Shaping a minibinder against a HicA family toxin

The binder covers a surface made of two parts, a set of beta strands and an adjoining helix, where lysines and arginines lie among nonpolar and aromatic side chains. This surface belongs to the target, a type II toxin-antitoxin system HicA family toxin from Phreatobacter sp. All structures and binding outcomes here come from prediction, and none has been measured.

Target sequence: MGRAAKLMAAARSGSSLSFRDFEALLAACGFRLRATSGSHRLWKHEGSGVKLSVQSDGKDAKRYQIRQFLAIVDTHDLTLDER

Starting binder, a helical protein of 94 residues: SEDEEELLAELRRAEGGSAEEFAALLARLERDPEKARAAKRLLRRDPELMERLMRRHFGPEYFEDLVSAFKVAIDGEDEWFDAFIVSLHARLAQ

Here is the predicted structure of the unmutated complex.
């Protein structure tokens, strides 16, 4: 199981992810960083056009942001891009 | 405009309404870019309305984070507002 697949499984199981690992998961799902404003980072999924803003605050990603990401993955049938 | 007045009325009703009503409005904004742009214009003119909506529906734990995201959303390019709406909707839908 590759690193992105392990991160996705951790996110779905409710395990904590570091913010850095959460952003790696976003990238692996086809999101690309588009802009930053202070601690806010705007990510855009190029295939679907969906936009997601995440905020860097402490070491761990906020659980509600992980849940938001998972909802987007499921709604848009996004897949991992293990690059 | 008449469409903007209707949208403002919807936002004001959501202040006193259920989380489900607010979530439904957010979902419509996600699907309709013209409506999203109108909402952004309205909320730039009356940002306290959105702050009251957030205080009403989200409680205090994440309020500072939401206010920070809202300021970025109304001050920045439209894509930030689009992302902000997605964030609010996802949090309400849980």
């Amino acid at each position: 199981m590759g690193r992105a697949a392990k991160l996705m499984a951790a996110a779905r199981s409710g395990s904590s992810l570091s913010f850095r690992d959460f952003e790696a998961l976003l990238a692996a799902c086809g999101f690309r960083l588009r802009a930053t404003s202070g601690s806010h980072r705007l990510w855009k999924h190029e295939g679907s056009g969906v936009k997601l803003s995440v905020q860097s605050d402490g070491k761990d990603a906020k659980r509600y942001q992980i849940r938001q990401f998972l909802a987007i993955v499921d709604t848009h049938d996004l897949t991992l891009d293990e690059r | 405009s008449e469409d903007e007045e209707e949208l403002l009325a919807e936002l004001r009703r959501a202040e006193g309404g259920s989380a489900e009503e607010f979530a439904a409005l957010l979902a419509r904004l996600e699907r309709d870019p013209e409506k999203a742009r109108a909402a952004k214009r309205l909320l730039r003119r009356d940002p306290e309305l959105m702050e009251r909506l957030m205080r009403r529906h989200f409680g205090p734990e994440y309020f500072e984070d939401l206010v920070s995201a809202f300021k970025v959303a109304i001050d920045g390019e439209d894509e930030w507002f689009d992302a902000f709406i997605v964030s609010l909707h996802a949090r309400l839908a849980q």

The binder approaches with its fifth and sixth helices. From the fifth, Tyr62 rests on target Tyr64, Asp65 pairs with target Lys62, and Ser68 and Val72 meet target His40. From the sixth, Glu79, Trp80, Asp82 and Ala83 face the strands, while Ala90 lies against target Gln68 on the helix. Mutations always refer to the binder. Each mutant is made from, and compared with, the best sequence so far, called the working design.

Ala69Thr/Ala93Arg comes out ahead in the prediction. In the fifth helix, Ala69 only grazes target His40, and threonine adds just a light touch on target Ser53. Near the end of the sixth helix, Ala93 has no lasting partner, whereas the longer arginine hydrogen bonds to target Thr75. That extra reach may help, although the two mutations are not separated. Both enter the working design.

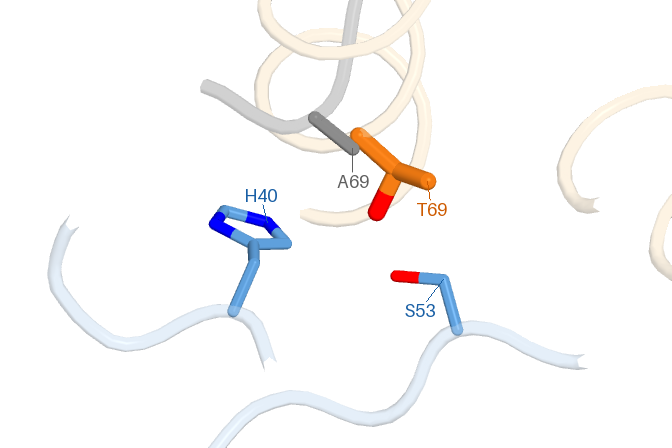
Ala69Thr, with the old side chain in gray, the new one in orange, and target His40 and Ser53 in blue. These views use one predicted model apiece and draw its polar contacts as dashes; the text goes by what most predictions agree on, which may be fewer bonds.

Ala83Ser/Arg91Lys is expected to be a much weaker binder and is dropped. Serine lies against target Lys51 and Leu52 just as alanine does, but may pay for moving a hydroxyl out of water into a snug site. Farther along the sixth helix, Arg91 rests on target Tyr64, while lysine only brushes that ring and target Gln68.

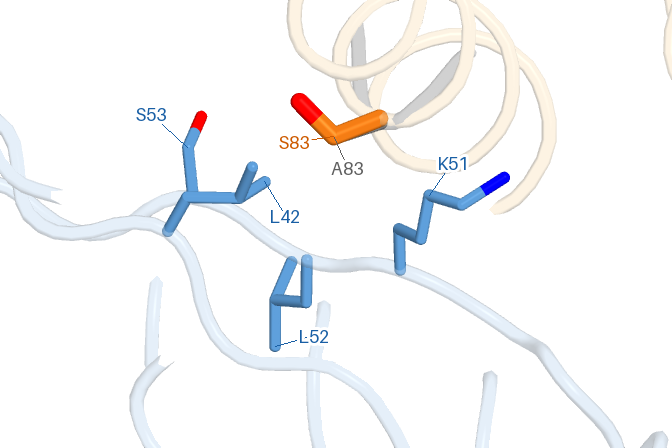
Ala83Ser beside target Leu42, Lys51, Leu52 and Ser53.

Trp80Ala/Ala83Tyr/Arg91Tyr falls far behind in the prediction. Binder Trp80 normally spreads over target Ala35, Thr36, Ser37, His40, Arg41, Leu42 and Ser53, an area alanine cannot cover. The tyrosines replace a methyl group against target Lys51 and Leu52 and an arginine against target Tyr64. The mutant cannot be placed reliably, so lost packing and crowding remain inferences.

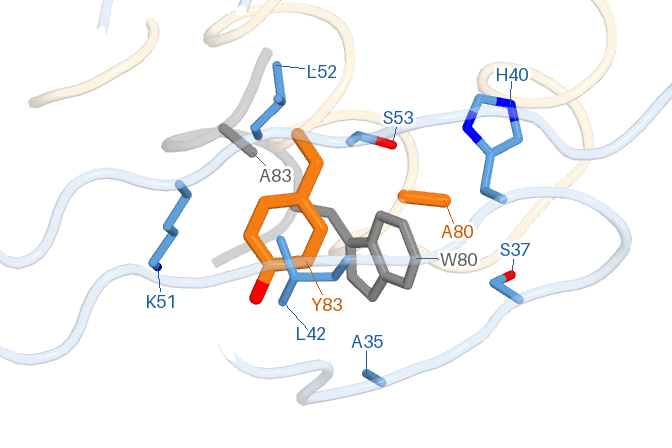
Trp80Ala and Ala83Tyr among target Ala35, Ser37, His40, Leu42, Lys51 and Leu52.

Glu79Arg/Ser87Asp/Arg91Leu is predicted to destabilize the complex severely. In the working design, Glu79 lies against target Lys51, Ser87 skims target Leu52, Ser53 and Gln68, and Arg91 leans on target Tyr64. No dependable arrangement emerges for their replacements. Putting a positive charge beside a target lysine is a plausible cost, but the other mutations could contribute.

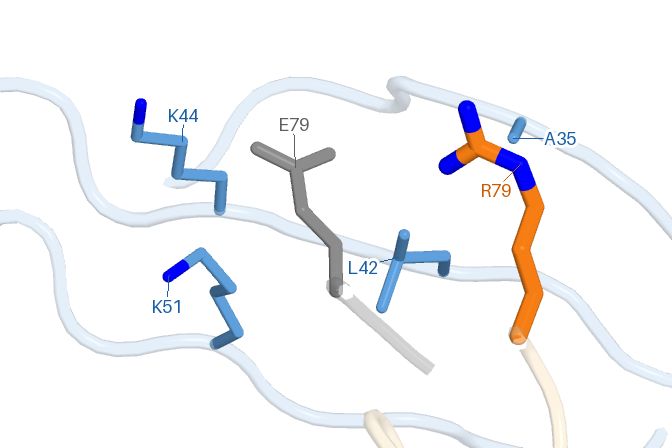
Glu79Arg laid onto the earlier design's pose, near target Ala35, Leu42, Lys44 and Lys51.

For Asp82Ser/Gln94Asn, the prediction is a much weaker binder. Serine gives up the salt bridge from Asp82 to target Lys51 and hardly reaches that residue. At the binder's tail, Gln94 lies along target Arg67 and hydrogen bonds to its backbone, while asparagine, one carbon shorter, merely grazes target Arg67 and Ala71. Either loss could matter, and neither mutation is kept.

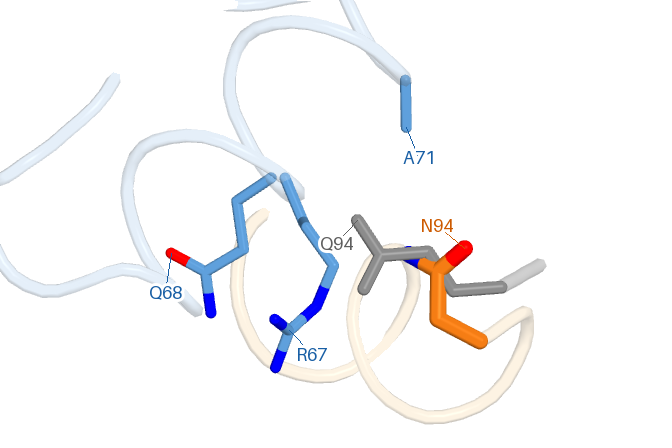
Gln94Asn near target Arg67, Gln68 and Ala71.

Trp80Tyr/Arg91Ile comes out far behind in the prediction. Tyrosine hydrogen bonds to the backbone of target Thr36 and Ser37, but its packing shrinks to target Ser37 and Leu42. Isoleucine sits on target Gln68, where arginine sat on Tyr64, and binder Asp65 loses a hydrogen bond to that tyrosine. The new polar contacts apparently fail to repay these losses, perhaps because they only replace bonds to water.

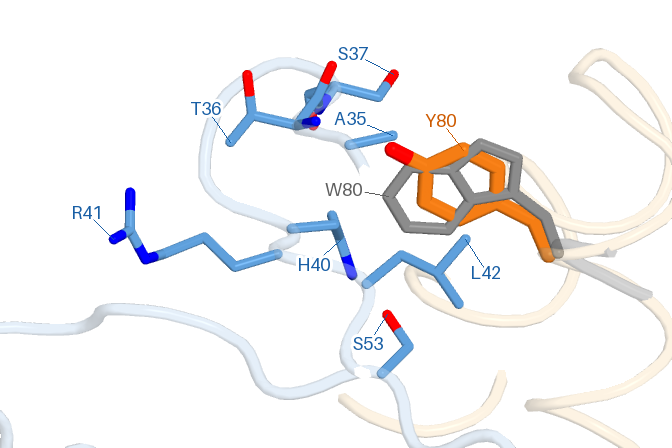
Trp80Tyr against target Thr36, Ser37, His40 and Leu42.

A large destabilization is predicted for Trp80Arg/Arg91Lys/Gln94Lys. The mutations replace the broad indole ring on the strands and the residues that meet target Tyr64 and Arg67. The new contacts are unknown because the binder's placement is uncertain. Adding positive charge against an already basic surface probably compounds the loss of the ring.

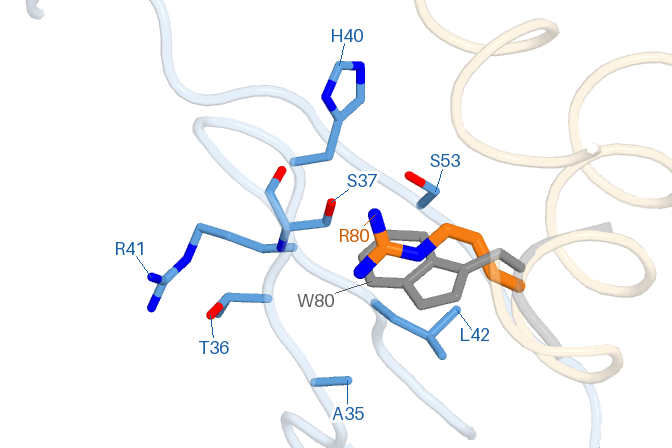
Trp80Arg laid onto the earlier design's pose, with target Ser37, His40, Arg41 and Leu42.

Lys35Ala/Trp80Tyr is expected to bind far more weakly, and it yields no trustworthy model of the complex. Binder Lys35 sits in the third helix with no steady hold on the target, whereas Trp80 lies across the strands. Suspicion therefore falls on the smaller ring, although an indirect effect of Lys35Ala cannot be excluded.

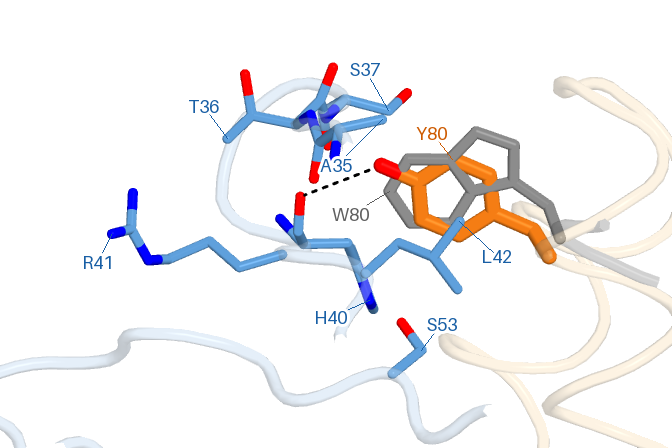
Trp80Tyr with target Ala35, Thr36, Ser37, His40 and Leu42.

Asp82Glu/Ala90Ser/Arg93Val comes out about level in the prediction, so the working design stands. Glutamate preserves the salt bridge to target Lys51 and also lies along its side chain. Serine trades alanine's packing against target Ile72 for glancing contact with target Gln68 and Ala71, and valine loses the hydrogen bond to target Thr75. A gain may offset the losses, or all the effects may be small.

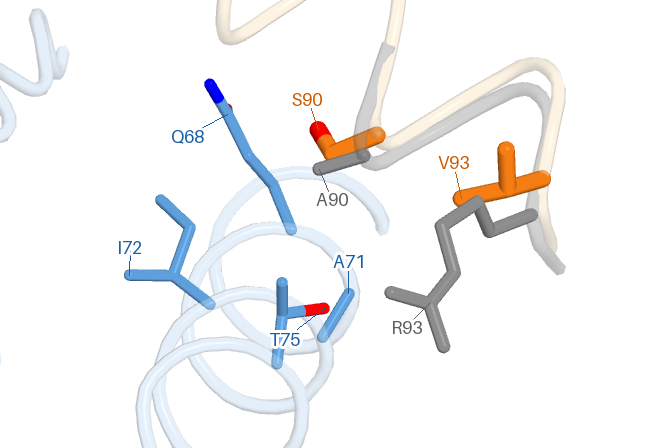
Ala90Ser and Arg93Val facing target Gln68, Ala71, Ile72 and Thr75.

The prediction puts Glu79Arg/Arg91Lys far behind. The original residues rest on target Lys51 and Tyr64, respectively, and the mutant finds no convincing position on the target. Both mutants carrying Arg79 behave this way, which fits charge repulsion, but both also alter binder position 91.

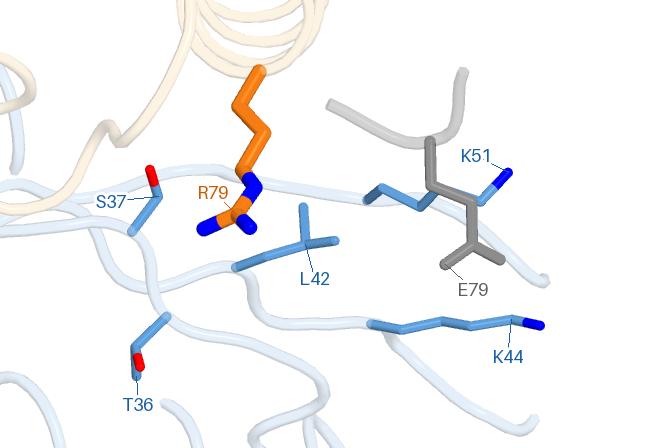
Glu79Arg laid onto the earlier design's pose, beside target Leu42, Lys44 and Lys51.

Thr69Val/Asp82Glu is predicted to stabilize the complex and becomes the working design. Valine swaps threonine's hydroxyl for a methyl, still grazing target His40 but no longer Ser53. Glutamate again adds packing to the salt bridge with target Lys51, while binder Asp65 loses its hydrogen bond to target Tyr64. The benefit could come from the longer acid, the less polar residue at position 69, or both.

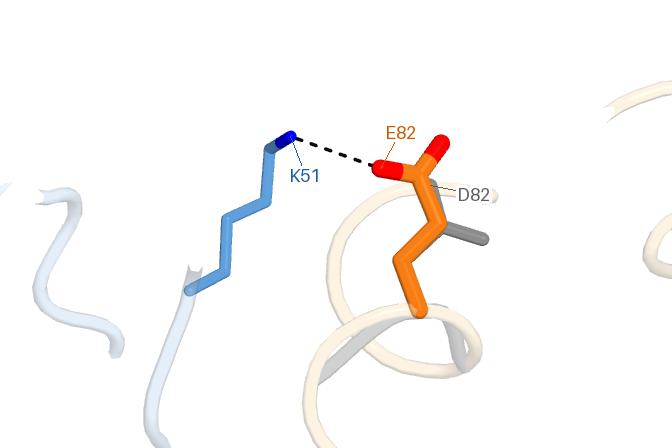
Asp82Glu next to target Lys51.

With Ala83Gly/Ala90Phe, a far weaker binder is expected. Glycine loses alanine's fit against target Lys51 and Leu52, leaving faint contact with target Leu42 and Lys51, and it generally makes helices less stable. Phenylalanine meets target Arg67, Gln68 and Ala71, where alanine met Gln68 and Ile72. Binder Ser87 gains a hydrogen bond to target Gln68, but Trp80 parts from target Ser53 and Val86 from target Val50 and Ile72. This suggests that the sixth helix sits differently.

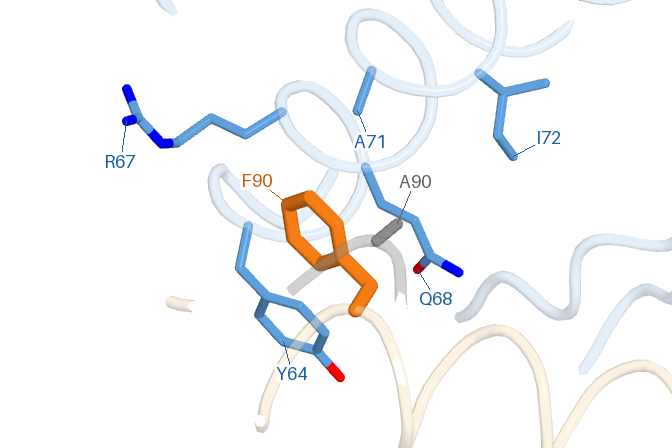
Ala90Phe among target Tyr64, Arg67, Gln68, Ala71 and Ile72.

Arg93Gln/Gln94Glu leaves predicted binding essentially unchanged and is not adopted. Glutamine retains the hydrogen bond to target Thr75 without arginine's packing, and the terminal glutamate stays against target Arg67 while adding a salt bridge. A charge pair at a chain end may be worth little, or the two changes may cancel.

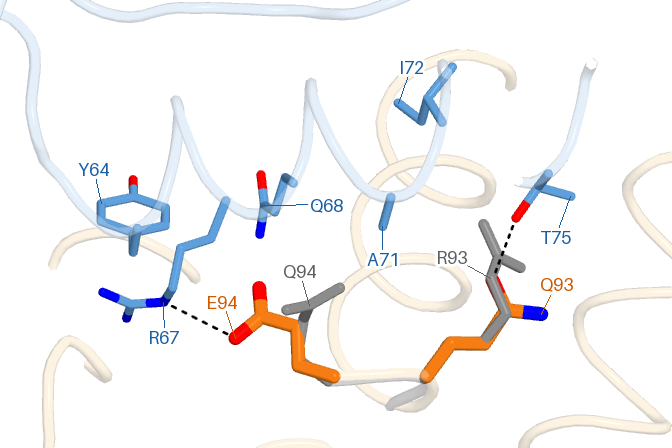
Arg93Gln and Gln94Glu near target Arg67, Ala71 and Thr75.

Ser68Asp/Ser87Thr/Arg91Leu is expected to be a stronger binder, and all three mutations are carried forward. Asp68 gives up serine's hydrogen bond to target His40 and only skims His40 and Gln55. In contrast, positions 87 and 91 move from marginal contact to close packing: threonine meets target Tyr64 and Gln68, hydrogen bonding to the latter, and leucine covers target Tyr64, Arg67 and Gln68. Elsewhere, binder Glu61 gains a salt bridge to target Arg63, Tyr62 a hydrogen bond to target Arg67, and Val69 packing against target Tyr64. A closer fit around the target helix is the likely explanation. Arg91Leu also appeared in a mutant that fell far behind, so a shared outcome need not describe each mutation.

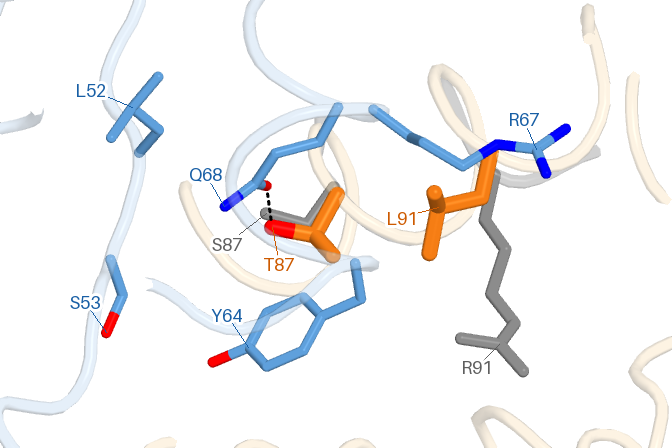
Ser87Thr and Arg91Leu with target Tyr64, Arg67 and Gln68.

Glu79Gln/Val86Ala comes out behind in the prediction. In the current working design, Glu79 forms salt bridges with target Arg34 and Lys51. Glutamine, similar in shape but neutral, stays against target Leu42 and Lys51 and loses those bridges. Alanine gives up valine's contact with target Ile72 and scarcely reaches target Lys51. Both charge pairing and nonpolar packing may account for the decline.

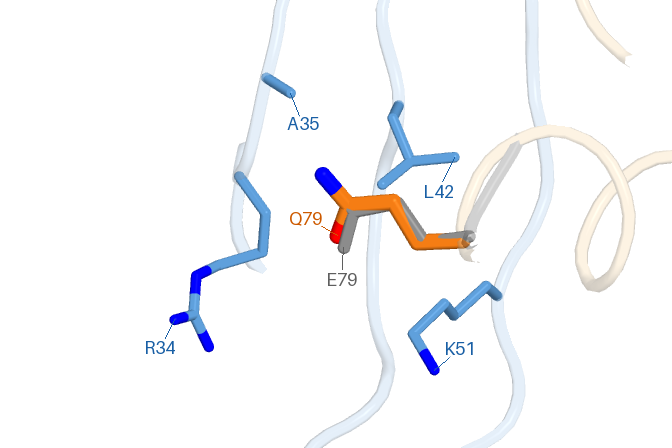
Glu79Gln beside target Arg34, Ala35, Leu42 and Lys51.

Glu61Asp/Val69Phe/Arg93Lys is predicted to destabilize the complex. The shorter acid at loop position 61 no longer reaches target Arg63, phenylalanine lies on target His40 and Ser53 instead of Tyr64, and lysine loses the hydrogen bond to target Thr75. Binder Leu66 gains contact with target Tyr64 as Thr87 loses it. The Tyr62 hydrogen bond to target Arg67 and the Glu79 bridge to target Lys51 also disappear. Such scattered changes suggest that the bulky ring shifts the interface.

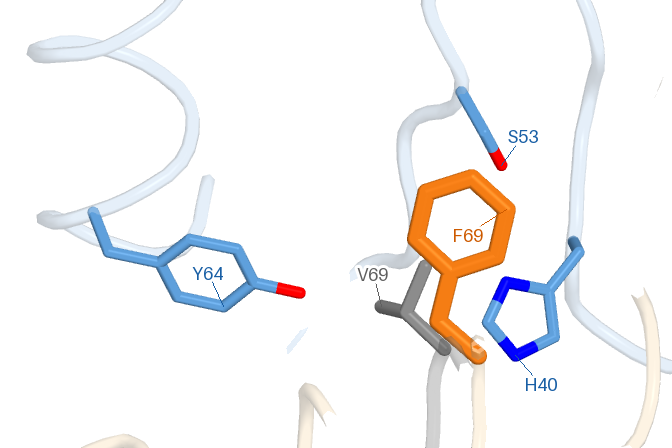
Val69Phe near target His40, Ser53 and Tyr64.

Weaker binding is expected from Trp80Tyr/Glu82Asp. Aspartate keeps the salt bridge to target Lys51, while tyrosine again exchanges broad coverage of the strands for backbone hydrogen bonds to target Thr36 and Ser37. New packing by binder Ala83 on target Ser53 and Ala90 on target Ile72 does not rescue the mutant. Tyrosine has now trailed in every combination tried, which points to a preference for the larger ring.

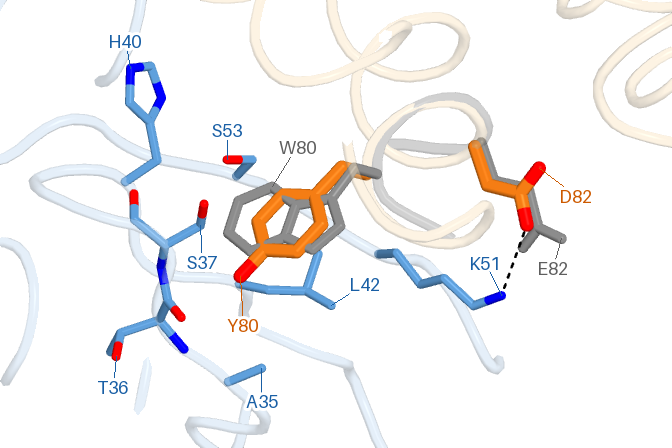
Trp80Tyr and Glu82Asp with target Thr36, Ser37, Leu42 and Lys51.

Glu61Lys/Arg93His roughly ties with the working design in the prediction and is not retained. Lysine loses the salt bridge to target Arg63 and sits near the like charge of target Arg67, while histidine lets go of target Thr75. Binder Glu79 also loses its bridge to target Lys51, and Gln94 its packing against target Arg67. The contacts do not explain why this costs so little.

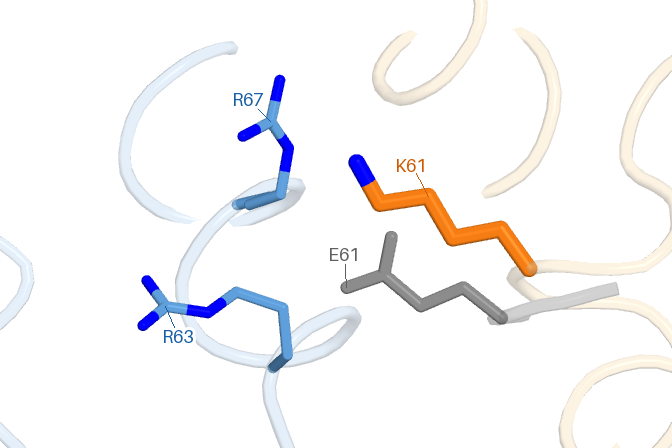
Glu61Lys near target Arg63 and Arg67.

Tyr62His/Asp68Asn/Glu79Thr lands far behind in the prediction. Histidine keeps contact with target Tyr64 and the hydrogen bond to target Arg67, but no longer packs against the arginine. Asparagine, like aspartate, only brushes target His40. Threonine remains on target Leu42 and Lys51 without the salt bridges to Arg34 and Lys51. Binder Glu61 also loses its bridge to target Arg63, and Val69 its packing on target Tyr64. Losing the acid at position 79 is a likely contributor, consistent with the other substitutions there.

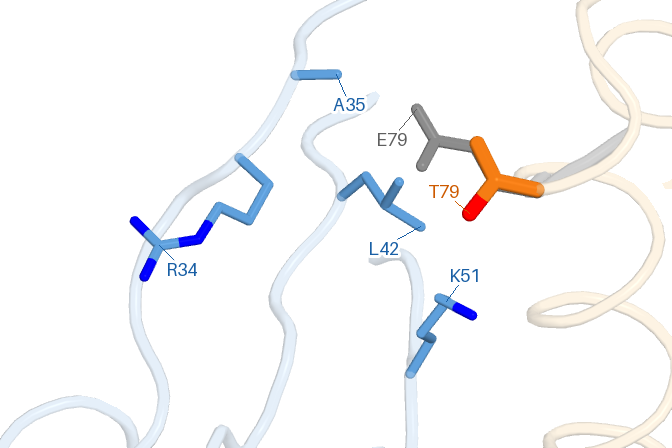
Glu79Thr beside target Arg34, Ala35, Leu42 and Lys51.

The best design overall is the one formed by Ser68Asp/Ser87Thr/Arg91Leu. Relative to the start it carries Ser68Asp/Ala69Val/Asp82Glu/Ser87Thr/Arg91Leu/Ala93Arg. It is expected to be a much stronger binder than the starting design, and its interface is modelled with confidence.

Final sequence: SEDEEELLAELRRAEGGSAEEFAALLARLERDPEKARAAKRLLRRDPELMERLMRRHFGPEYFEDLVDVFKVAIDGEDEWFEAFIVTLHALLRQ

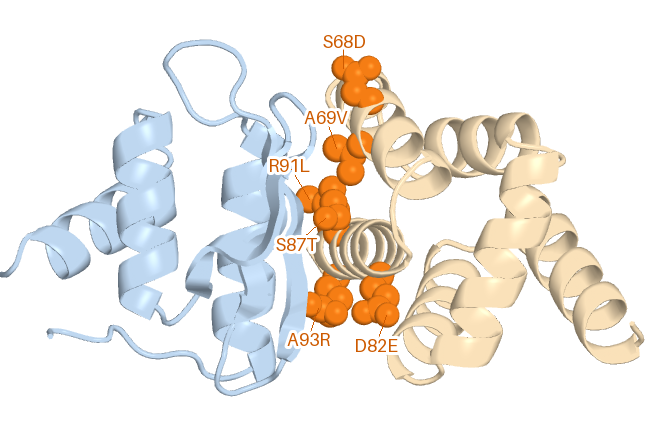
The whole final complex, with the target in pale blue, the binder in pale orange, and side chains that differ from the start as orange spheres.

Against the target's strands, the predictions favor a broad tryptophan at binder position 80 and a small, nonpolar alanine at 83. They favor acids alongside these: glutamate at 79 for target Arg34 and Lys51, and an acid at 82, possibly best as glutamate, for target Lys51.

Against the target's helix, they favor modestly sized side chains that pack closely: valine at binder positions 69 and 86, threonine at 87, a small residue at 90 and leucine at 91. Binder Tyr62 and Asp65 complete the surroundings of target Tyr64, and glutamine or glutamate at 94 reaches target Arg67. Binder positions 61 and 93 appear more tolerant, despite their polar contacts.

The predictions disfavor replacing binder Trp80, neutralizing the acids at 79 and 82, reversing the charge at 79, departing from alanine at 83, and placing large rings at 69 or 90. Because every mutant combines mutations, these preferences are inferences, and they are firmest where several mutants agree.